The target is a Pseudomonadota protein annotated as containing a lysozyme inhibitor LprI-like N-terminal domain, and the sequence used here may be just one domain of it.

Target sequence: MQGVPAQSEDTADPIDKALRACLAADRGQSTAGMVECLGIAYEAWDRELNRTYDQLMRSLDQASRDKLRAAQRQWLVFRDADMAFQRQEFVAGNGKYGTLAGVTLASDNVETIRRRVMTLRAYLGPD

The site is mostly helical. It combines nonpolar target residues such as Leu23, Met34, Phe90 and Leu100 with the charged Arg20, Glu89 and Asp108, and includes a loop carrying Lys96 and Tyr97. The starting design, a 64-residue minibinder, meets it with helices 1 and 3.

Starting design: SIEEEVDKIAEELDDEGKRIFEILKKEYDRLKAADPTPENKEAKAEALLRAIKFAFHYGFKNKQ

This is the structural model for those sequences.
Amino acid sequence: MQGVPAQSEDTADPIDKALRACLAADRGQSTAGMVECLGIAYEAWDRELNRTYDQLMRSLDQASRDKLRAAQRQWLVFRDADMAFQRQEFVAGNGKYGTLAGVTLASDNVETIRRRVMTLRAYLGPD
Amino acid sequence: SIEEEVDKIAEELDDEGKRIFEILKKEYDRLKAADPTPENKEAKAEALLRAIKFAFHYGFKNKQ
């Protein structure tokens, strides 16, 4: 779920729009292509996360910056651990789920980082 | 094809999972039959991804 219209205009975000277009195009019509599209979106959201984090840090006083920095470090640790757990469990389903496991994992990773960006944006307000 | 792989995984879901999957698949099929405007192609791709993720996550949960 995205936020209110200013932050919840999920269909208006250029990164979401680019992903939808990539998945709809001929290149997105295979599982390998879907994973490629999702990887591009992930990298775009990663850049956006860094940009949003830096913007938020500049708007905060020192005490708040220290707490946000600590929270962001723990979030990154959690993200990496969660991805490692998911890869382990998806491998256990190997053969049954085939290449769909890769698509699902890639999509989940995009949603996780996108959701963090939206959370940080909410602290910045409508713009 | 992706559709065949998704249908294959959905066959192994329990009755509740199959019922939910059929709702998602019906939306995908509707968009597949719609005029192929850029908007409809994008919605079709999103519906397919949604069905894939449901089938995998629900199927994974039931094996646990």

All structures and binding effects described here come from computation, and none is a measurement. Each candidate mutates the reference, meaning the best binder so far, and is compared with it. The reference stays the same unless a change is stated.

## Candidate 1: position 52

What does Ile52Trp do in the middle of helix 3?

Prediction: The candidate ranks far lower. Isoleucine sits against target Met34 and Leu100, and tryptophan adds Thr31 and Val103. However, binder Leu49 loses target Ser107, while binder Lys53 loses target Thr104 and its salt bridge to Glu111. The large ring may be crowding its neighbours out of position.

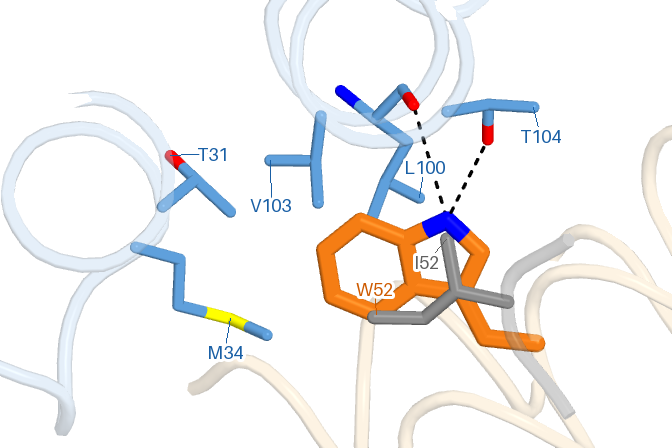
Ile52Trp near Thr31, Met34, Leu100 and Val103, with the old side chain gray, the new one orange and target residues blue. Dashes in these pictures mark polar contacts in a single prediction; only those that persist from model to model count as bonds in the text.

## Candidate 2: positions 2 and 45

How does the binder respond to Ile2Val + Ala45Val?

Prediction: It is much less likely to bind, by the model. Ile2 in helix 1 rests on target Ser30 and Thr31, and Ala45 in helix 3 on target Leu23. Neither valine holds a stable contact, and the binder docks differently. One side chain shrinks as the other grows, and either could be responsible.

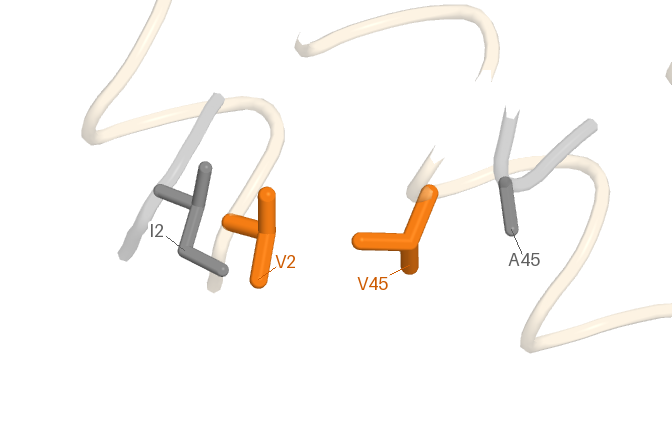
Ile2Val + Ala45Val, with the old binder overlaid on the new pose and no target residue near enough to draw.

## Candidate 3: position 42

What follows from Glu42Val in helix 3?

Prediction: Predicted affinity decreases. Valine still touches target Arg20 and Ala24, but gives up Ala21 and cannot form glutamate's salt bridge with Arg20. Further along, binder Leu49, Lys53 and Gly59 each lose an interaction, suggesting that the charge pair helps seat the helix.

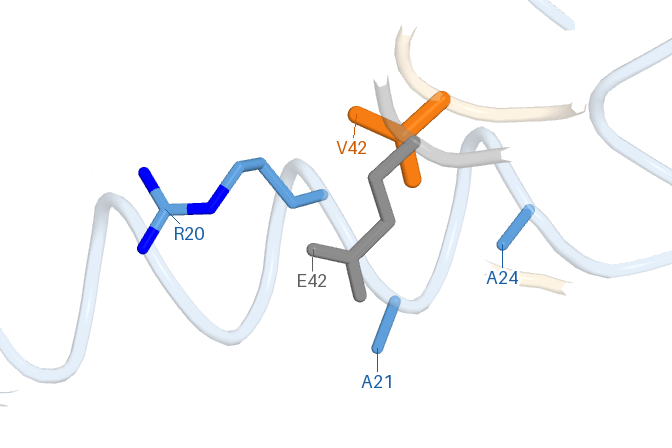
Glu42Val beside target Arg20, Ala21 and Ala24.

## Candidate 4: positions 9 and 63

Where does Ile9Leu + Lys63Asn rank?

Prediction: It ranks higher and becomes the reference. In helix 1, leucine keeps isoleucine's contacts with target Tyr97 and Leu100. Near the binder's C-terminus, Lys63 lies against the equally positive target Lys96, whereas neutral asparagine only grazes it. Relieving that repulsion may outweigh the loss of backbone hydrogen bonds from binder Gly59 and Phe60 to target Tyr97, though neither mutation is tested alone.

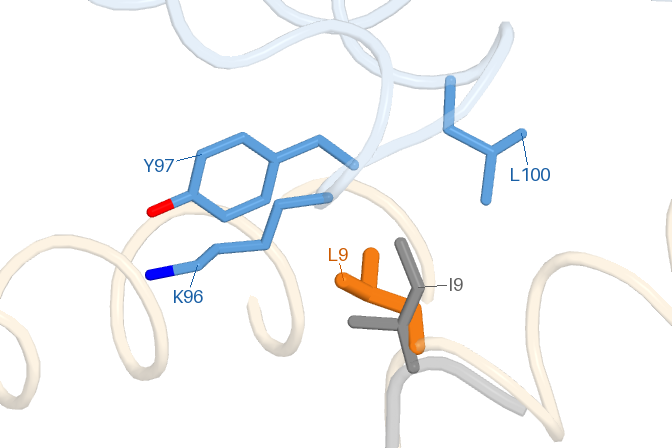
Ile9Leu with target Lys96, Tyr97 and Leu100.

## Candidate 5: positions 5 and 45

What is the effect of Glu5Asn + Ala45Gly?

Prediction: The pair underperforms in silico. The shorter asparagine in helix 1 keeps target Leu100 but drops glutamate's hydrogen bond to Thr99. Glycine removes the methyl group that meets target Leu23, and it generally weakens helices. A salt bridge regained between binder Glu46 and target Arg20 apparently does not compensate.

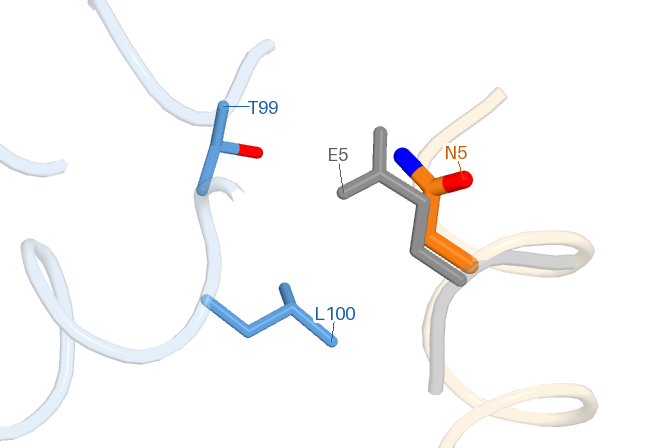
Glu5Asn next to target Thr99 and Leu100.

## Candidate 6: position 60

How does Phe60Tyr fare, late in helix 3?

Prediction: It scores above the reference and replaces it. Phenylalanine only leans on target Glu89. Tyrosine, with its added hydroxyl, hydrogen-bonds to that residue and also meets Phe90 and Tyr97, plausibly suiting a patch that is both acidic and aromatic. Binder Glu46 also pairs with target Arg20, while binder Leu9 lets go of target Tyr97.

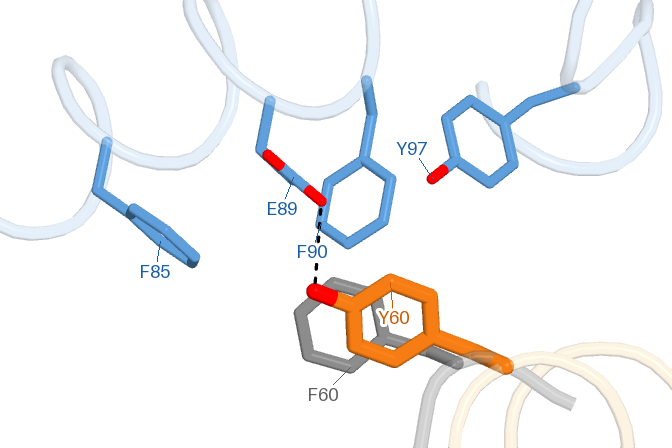
Phe60Tyr among target Phe85, Glu89, Phe90 and Tyr97.

## Candidate 7: position 41

What happens with Lys41Thr in helix 3?

Prediction: This candidate ranks lower. Both residues merely brush target Ala24, so the contacts offer no explanation. Threonine's weaker preference for helices is one possibility.

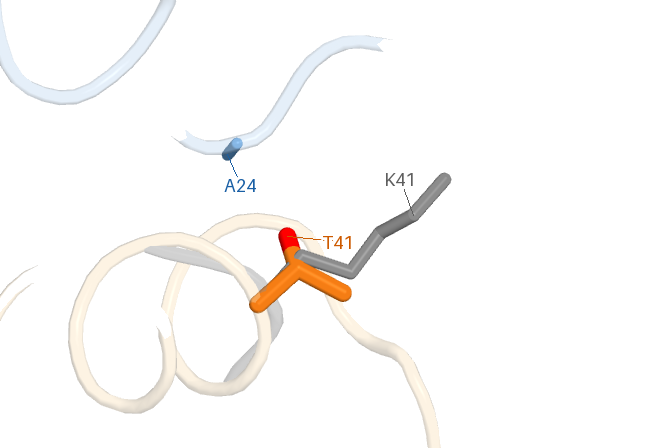
Lys41Thr near target Ala24.

## Candidate 8: positions 9 and 42

How does Leu9Asn + Glu42Asp compare?

Prediction: Predicted affinity decreases sharply. Aspartate preserves the salt bridge to target Arg20 but no longer reaches Ala21 or Ala24. Asparagine stays against target Leu100, putting a polar amide where leucine offers a nonpolar match. Binder Lys53 also loses its bridge to target Glu111. Keeping the charge at position 42 is not enough in this combination.

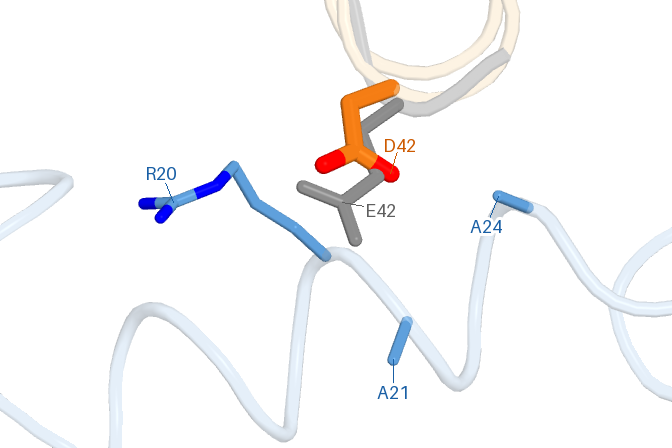
Glu42Asp with target Arg20, Ala21 and Ala24.

## Candidate 9: position 59

What comes of Gly59Leu in helix 3?

Prediction: It ranks about level and is not kept. Leucine reaches target Tyr97, with which glycine has no lasting contact. Meanwhile, binder Glu42 loses target Ala21 and binder Glu46 separates from target Arg20, so gains and losses may cancel.

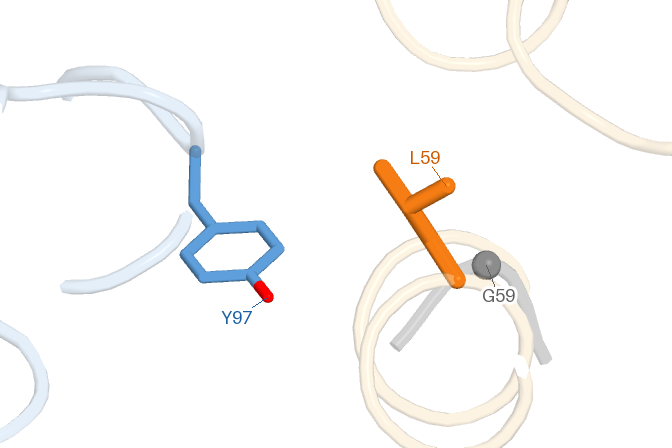
Gly59Leu beside target Tyr97.

## Candidate 10: positions 48, 55 and 56

What does Leu48Phe + Ala55Val + Phe56Val do to helix 3?

Prediction: It scores far below the reference. Phe56 lies among target Phe90, Tyr97, Ala101 and Thr104, but the binder now adopts another pose in which Val56 holds none of them. Positions 48 and 55 have no stable target contacts beforehand, and afterwards Phe48 only skims target Leu100. Enlarging them might disturb the binder's own packing, but the three effects cannot be separated.

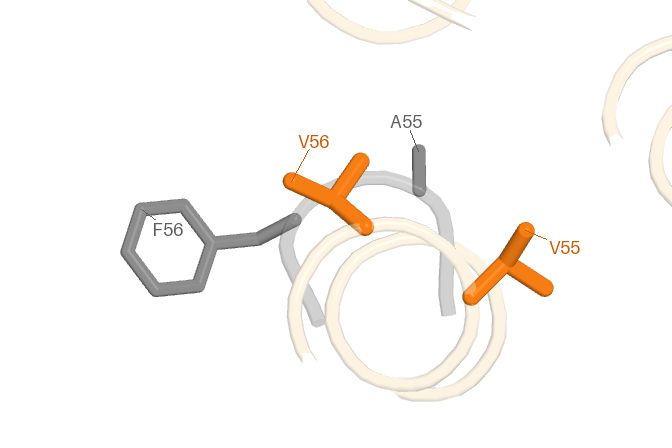
Phe56Val + Ala55Val, with the old binder superimposed on the new pose and no target residue close enough to show.

## Candidate 11: positions 29, 56 and 59

And how about Asp29Leu + Phe56Val + Gly59Leu?

Prediction: This set outperforms the reference in silico and takes its place. Val56 keeps target Phe90, Tyr97 and Thr104 and trades Ala101 for Leu100, so this patch does not require a ring. Target Tyr97 gains binder Leu9, loses binder Tyr60 and is lightly touched by Leu59. Position 29, in helix 2, stays off the interface. Gly59Leu alone is neutral, so the gain presumably involves the other mutations or the combination.

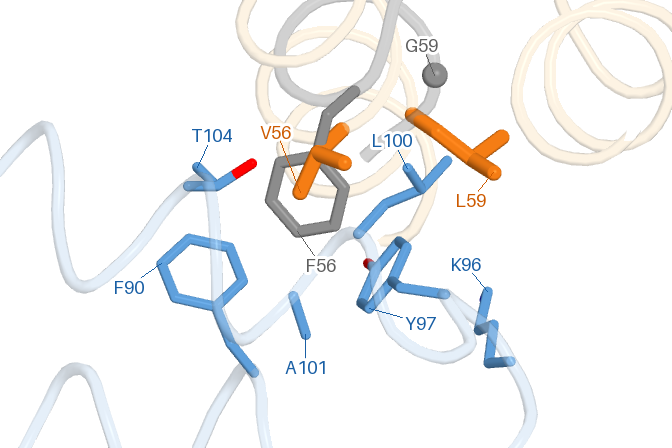
Phe56Val + Gly59Leu with target Phe90, Tyr97, Leu100, Ala101 and Thr104.

## Candidate 12: positions 5, 12 and 53

What results from Glu5Leu + Glu12Leu + Lys53Leu?

Prediction: Binding is much less likely, by the model. Leu5 loses the hydrogen bond to target Thr99, and Leu12 the faint contact with target Lys96. Leu53 still meets target Thr104 and Ser107, but cannot supply lysine's hydrogen bond to Ser107 or salt bridge to Asp108. Binder Leu49, Ile52 and Val56 each shed a contact too. Nonpolar bulk seems a poor substitute for these polar links.

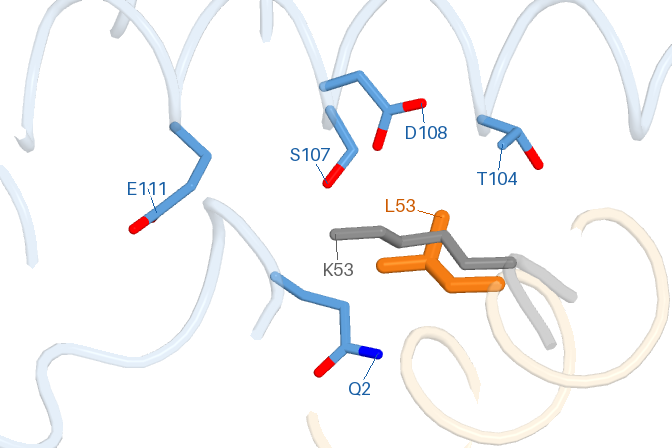
Lys53Leu near target Thr104, Ser107, Asp108 and Glu111.

## Candidate 13: positions 60 and 63

How does Tyr60Phe + Asn63Pro perform?

Prediction: Predicted affinity is essentially unchanged. Phenylalanine loses the hydrogen bond to target Glu89, but stays against Glu89 and Phe90 and adds Phe85. Proline drops asparagine's slight contact with target Lys96. In this setting, the tyrosine hydroxyl appears dispensable.

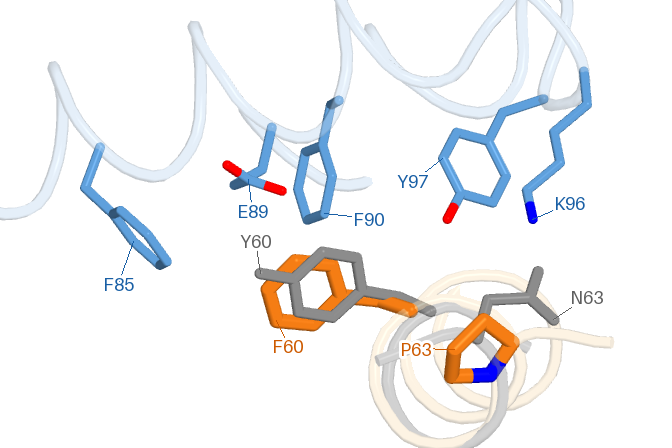
Tyr60Phe + Asn63Pro with target Phe85, Glu89, Phe90, Lys96 and Tyr97.

## Candidate 14: positions 29, 60 and 63

Where does Leu29Glu + Tyr60Phe + Asn63Pro land?

Prediction: It roughly ties with the reference. Binder positions 60 and 63 behave as in the previous candidate, and neither leucine nor glutamate at 29 engages the target. That position seems to matter little here.

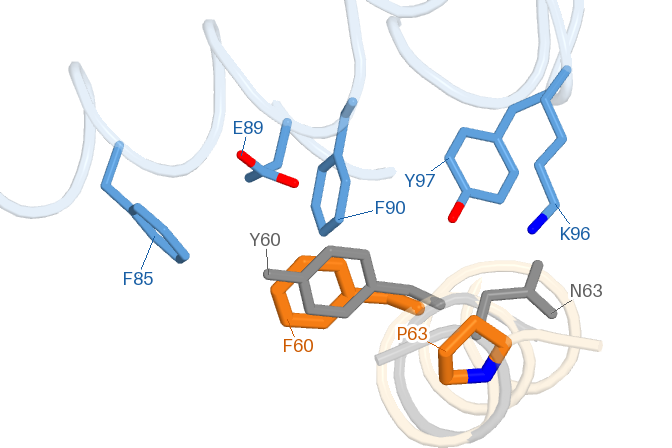
Tyr60Phe + Asn63Pro in this candidate, near target Phe85, Glu89, Phe90 and Lys96.

## Candidate 15: positions 6, 49 and 57

What is the outcome of Val6Met + Leu49Asn + His57Arg?

Prediction: The candidate ranks far lower, and the model cannot place it reliably. In the reference, Val6 meets target Leu100, Leu49 meets target Met34 and Ser107, and His57 touches target Thr104 while hydrogen-bonding to Asp108. A polar residue beside Met34 or two longer side chains could spoil the fit, but the new contacts are too uncertain to say.

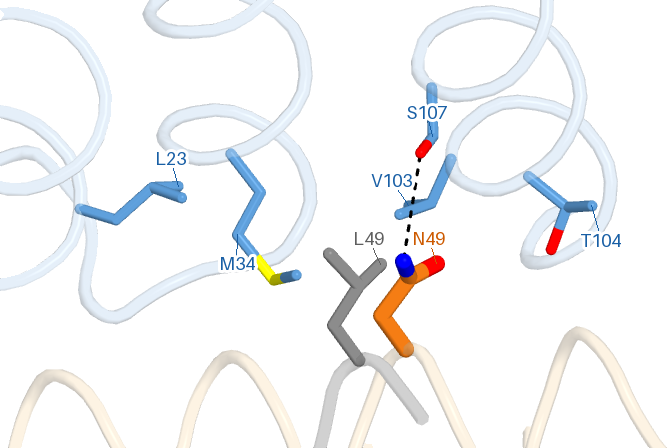
Leu49Asn with target Leu23, Met34, Val103, Thr104 and Ser107.

## Candidate 16: positions 12 and 45

How does the model rate Glu12Ala + Ala45Arg?

Prediction: It scores below the reference. Arginine keeps alanine's contact with target Leu23, adds Ala24 and Gln29, and hydrogen-bonds to the backbone of Leu23 and Gly28. Against this, Ala12 no longer grazes target Lys96, and binder Ile52 loses target Val103. The extra contacts bring no net benefit, perhaps because a long side chain shifts the helix.

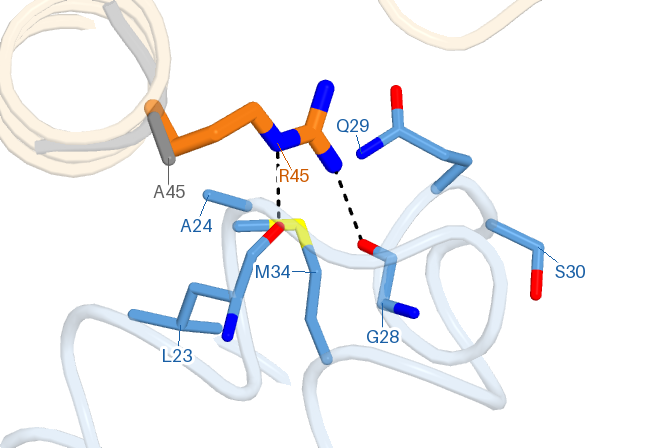
Ala45Arg near target Leu23, Ala24, Gly28 and Gln29.

## Candidate 17: positions 42 and 56

What does Glu42Leu + Val56Ile bring?

Prediction: It underperforms in silico by a wide margin. Leu42 touches target Arg20 and Ala21 but loses Ala24 and the salt bridge. Ile56 exchanges target Phe90 for Ala101, and contacts shift along helices 1 and 3. The missing charge is a likely contributor, since Glu42Val alone also ranks lower.

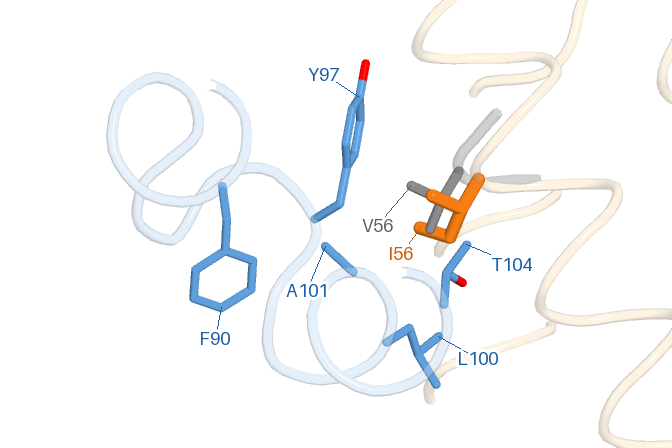
Val56Ile among target Phe90, Tyr97, Leu100, Ala101 and Thr104.

## Candidate 18: position 12

What happens with Glu12Asp in helix 1?

Prediction: It scores about the same and is not adopted. The shorter acid gives up a marginal contact with target Lys96, which apparently contributes little.

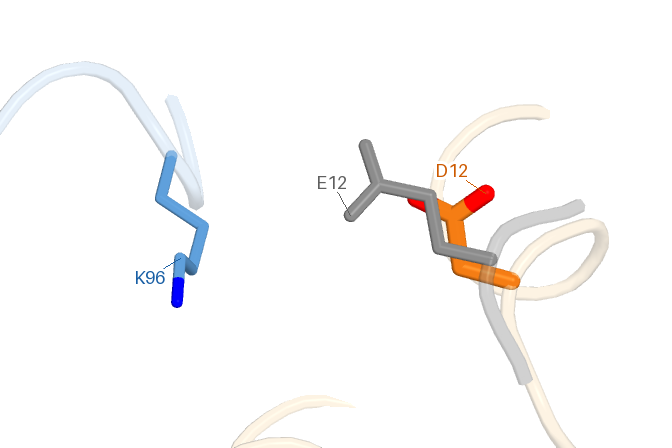
Glu12Asp near target Lys96.

## The resulting design

Candidate 11 is the best overall, carrying Ile9Leu + Asp29Leu + Phe56Val + Gly59Leu + Phe60Tyr + Lys63Asn. It ranks far higher than the starting design, and its interface is predicted with confidence.

Final design: SIEEEVDKLAEELDDEGKRIFEILKKEYLRLKAADPTPENKEAKAEALLRAIKFAVHYLYKNNQ

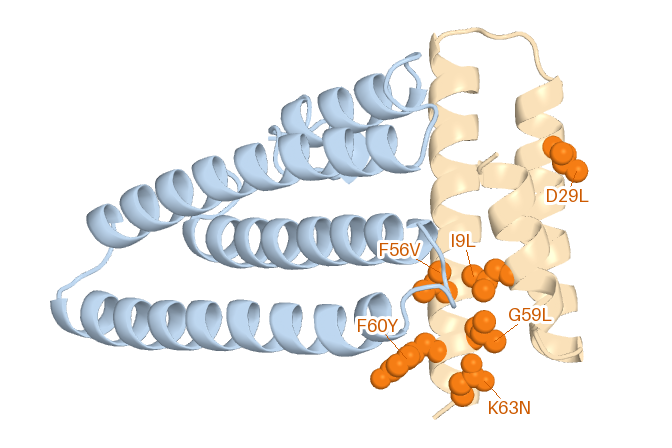
The whole final complex, with the target pale blue, the binder pale orange and side chains that differ from the start as orange spheres.

## What the target wants

The predictions favor a nonpolar centre of moderately sized side chains. Binder Val6, Leu9, Leu49, Ile52 and Val56 cover target Met34, Tyr97, Leu100 and Val103, while binder Ile2 and the small Ala45 fit against target Thr31 and Leu23, respectively. Binder position 60 suits an aromatic ring beside target Glu89 and Phe90, with tyrosine ahead in the only single-mutation comparison.

Around that centre, they favor matched polar partners: binder Glu42 for target Arg20, binder Glu5 for target Thr99, and binder Lys53 and His57 for target Asp108. A neutral residue at binder position 63 appears preferable to lysine beside target Lys96.

The predictions argue against tryptophan at binder position 52, threonine at 41 and losing the glutamate at 42. With less certainty, because these mutations come in groups, they also disfavor polar residues at 9 and 49, nonpolar ones at 5 and 53, and replacing Ala45. Added contacts are no guarantee of a better predicted binder, especially when established ones are lost nearby.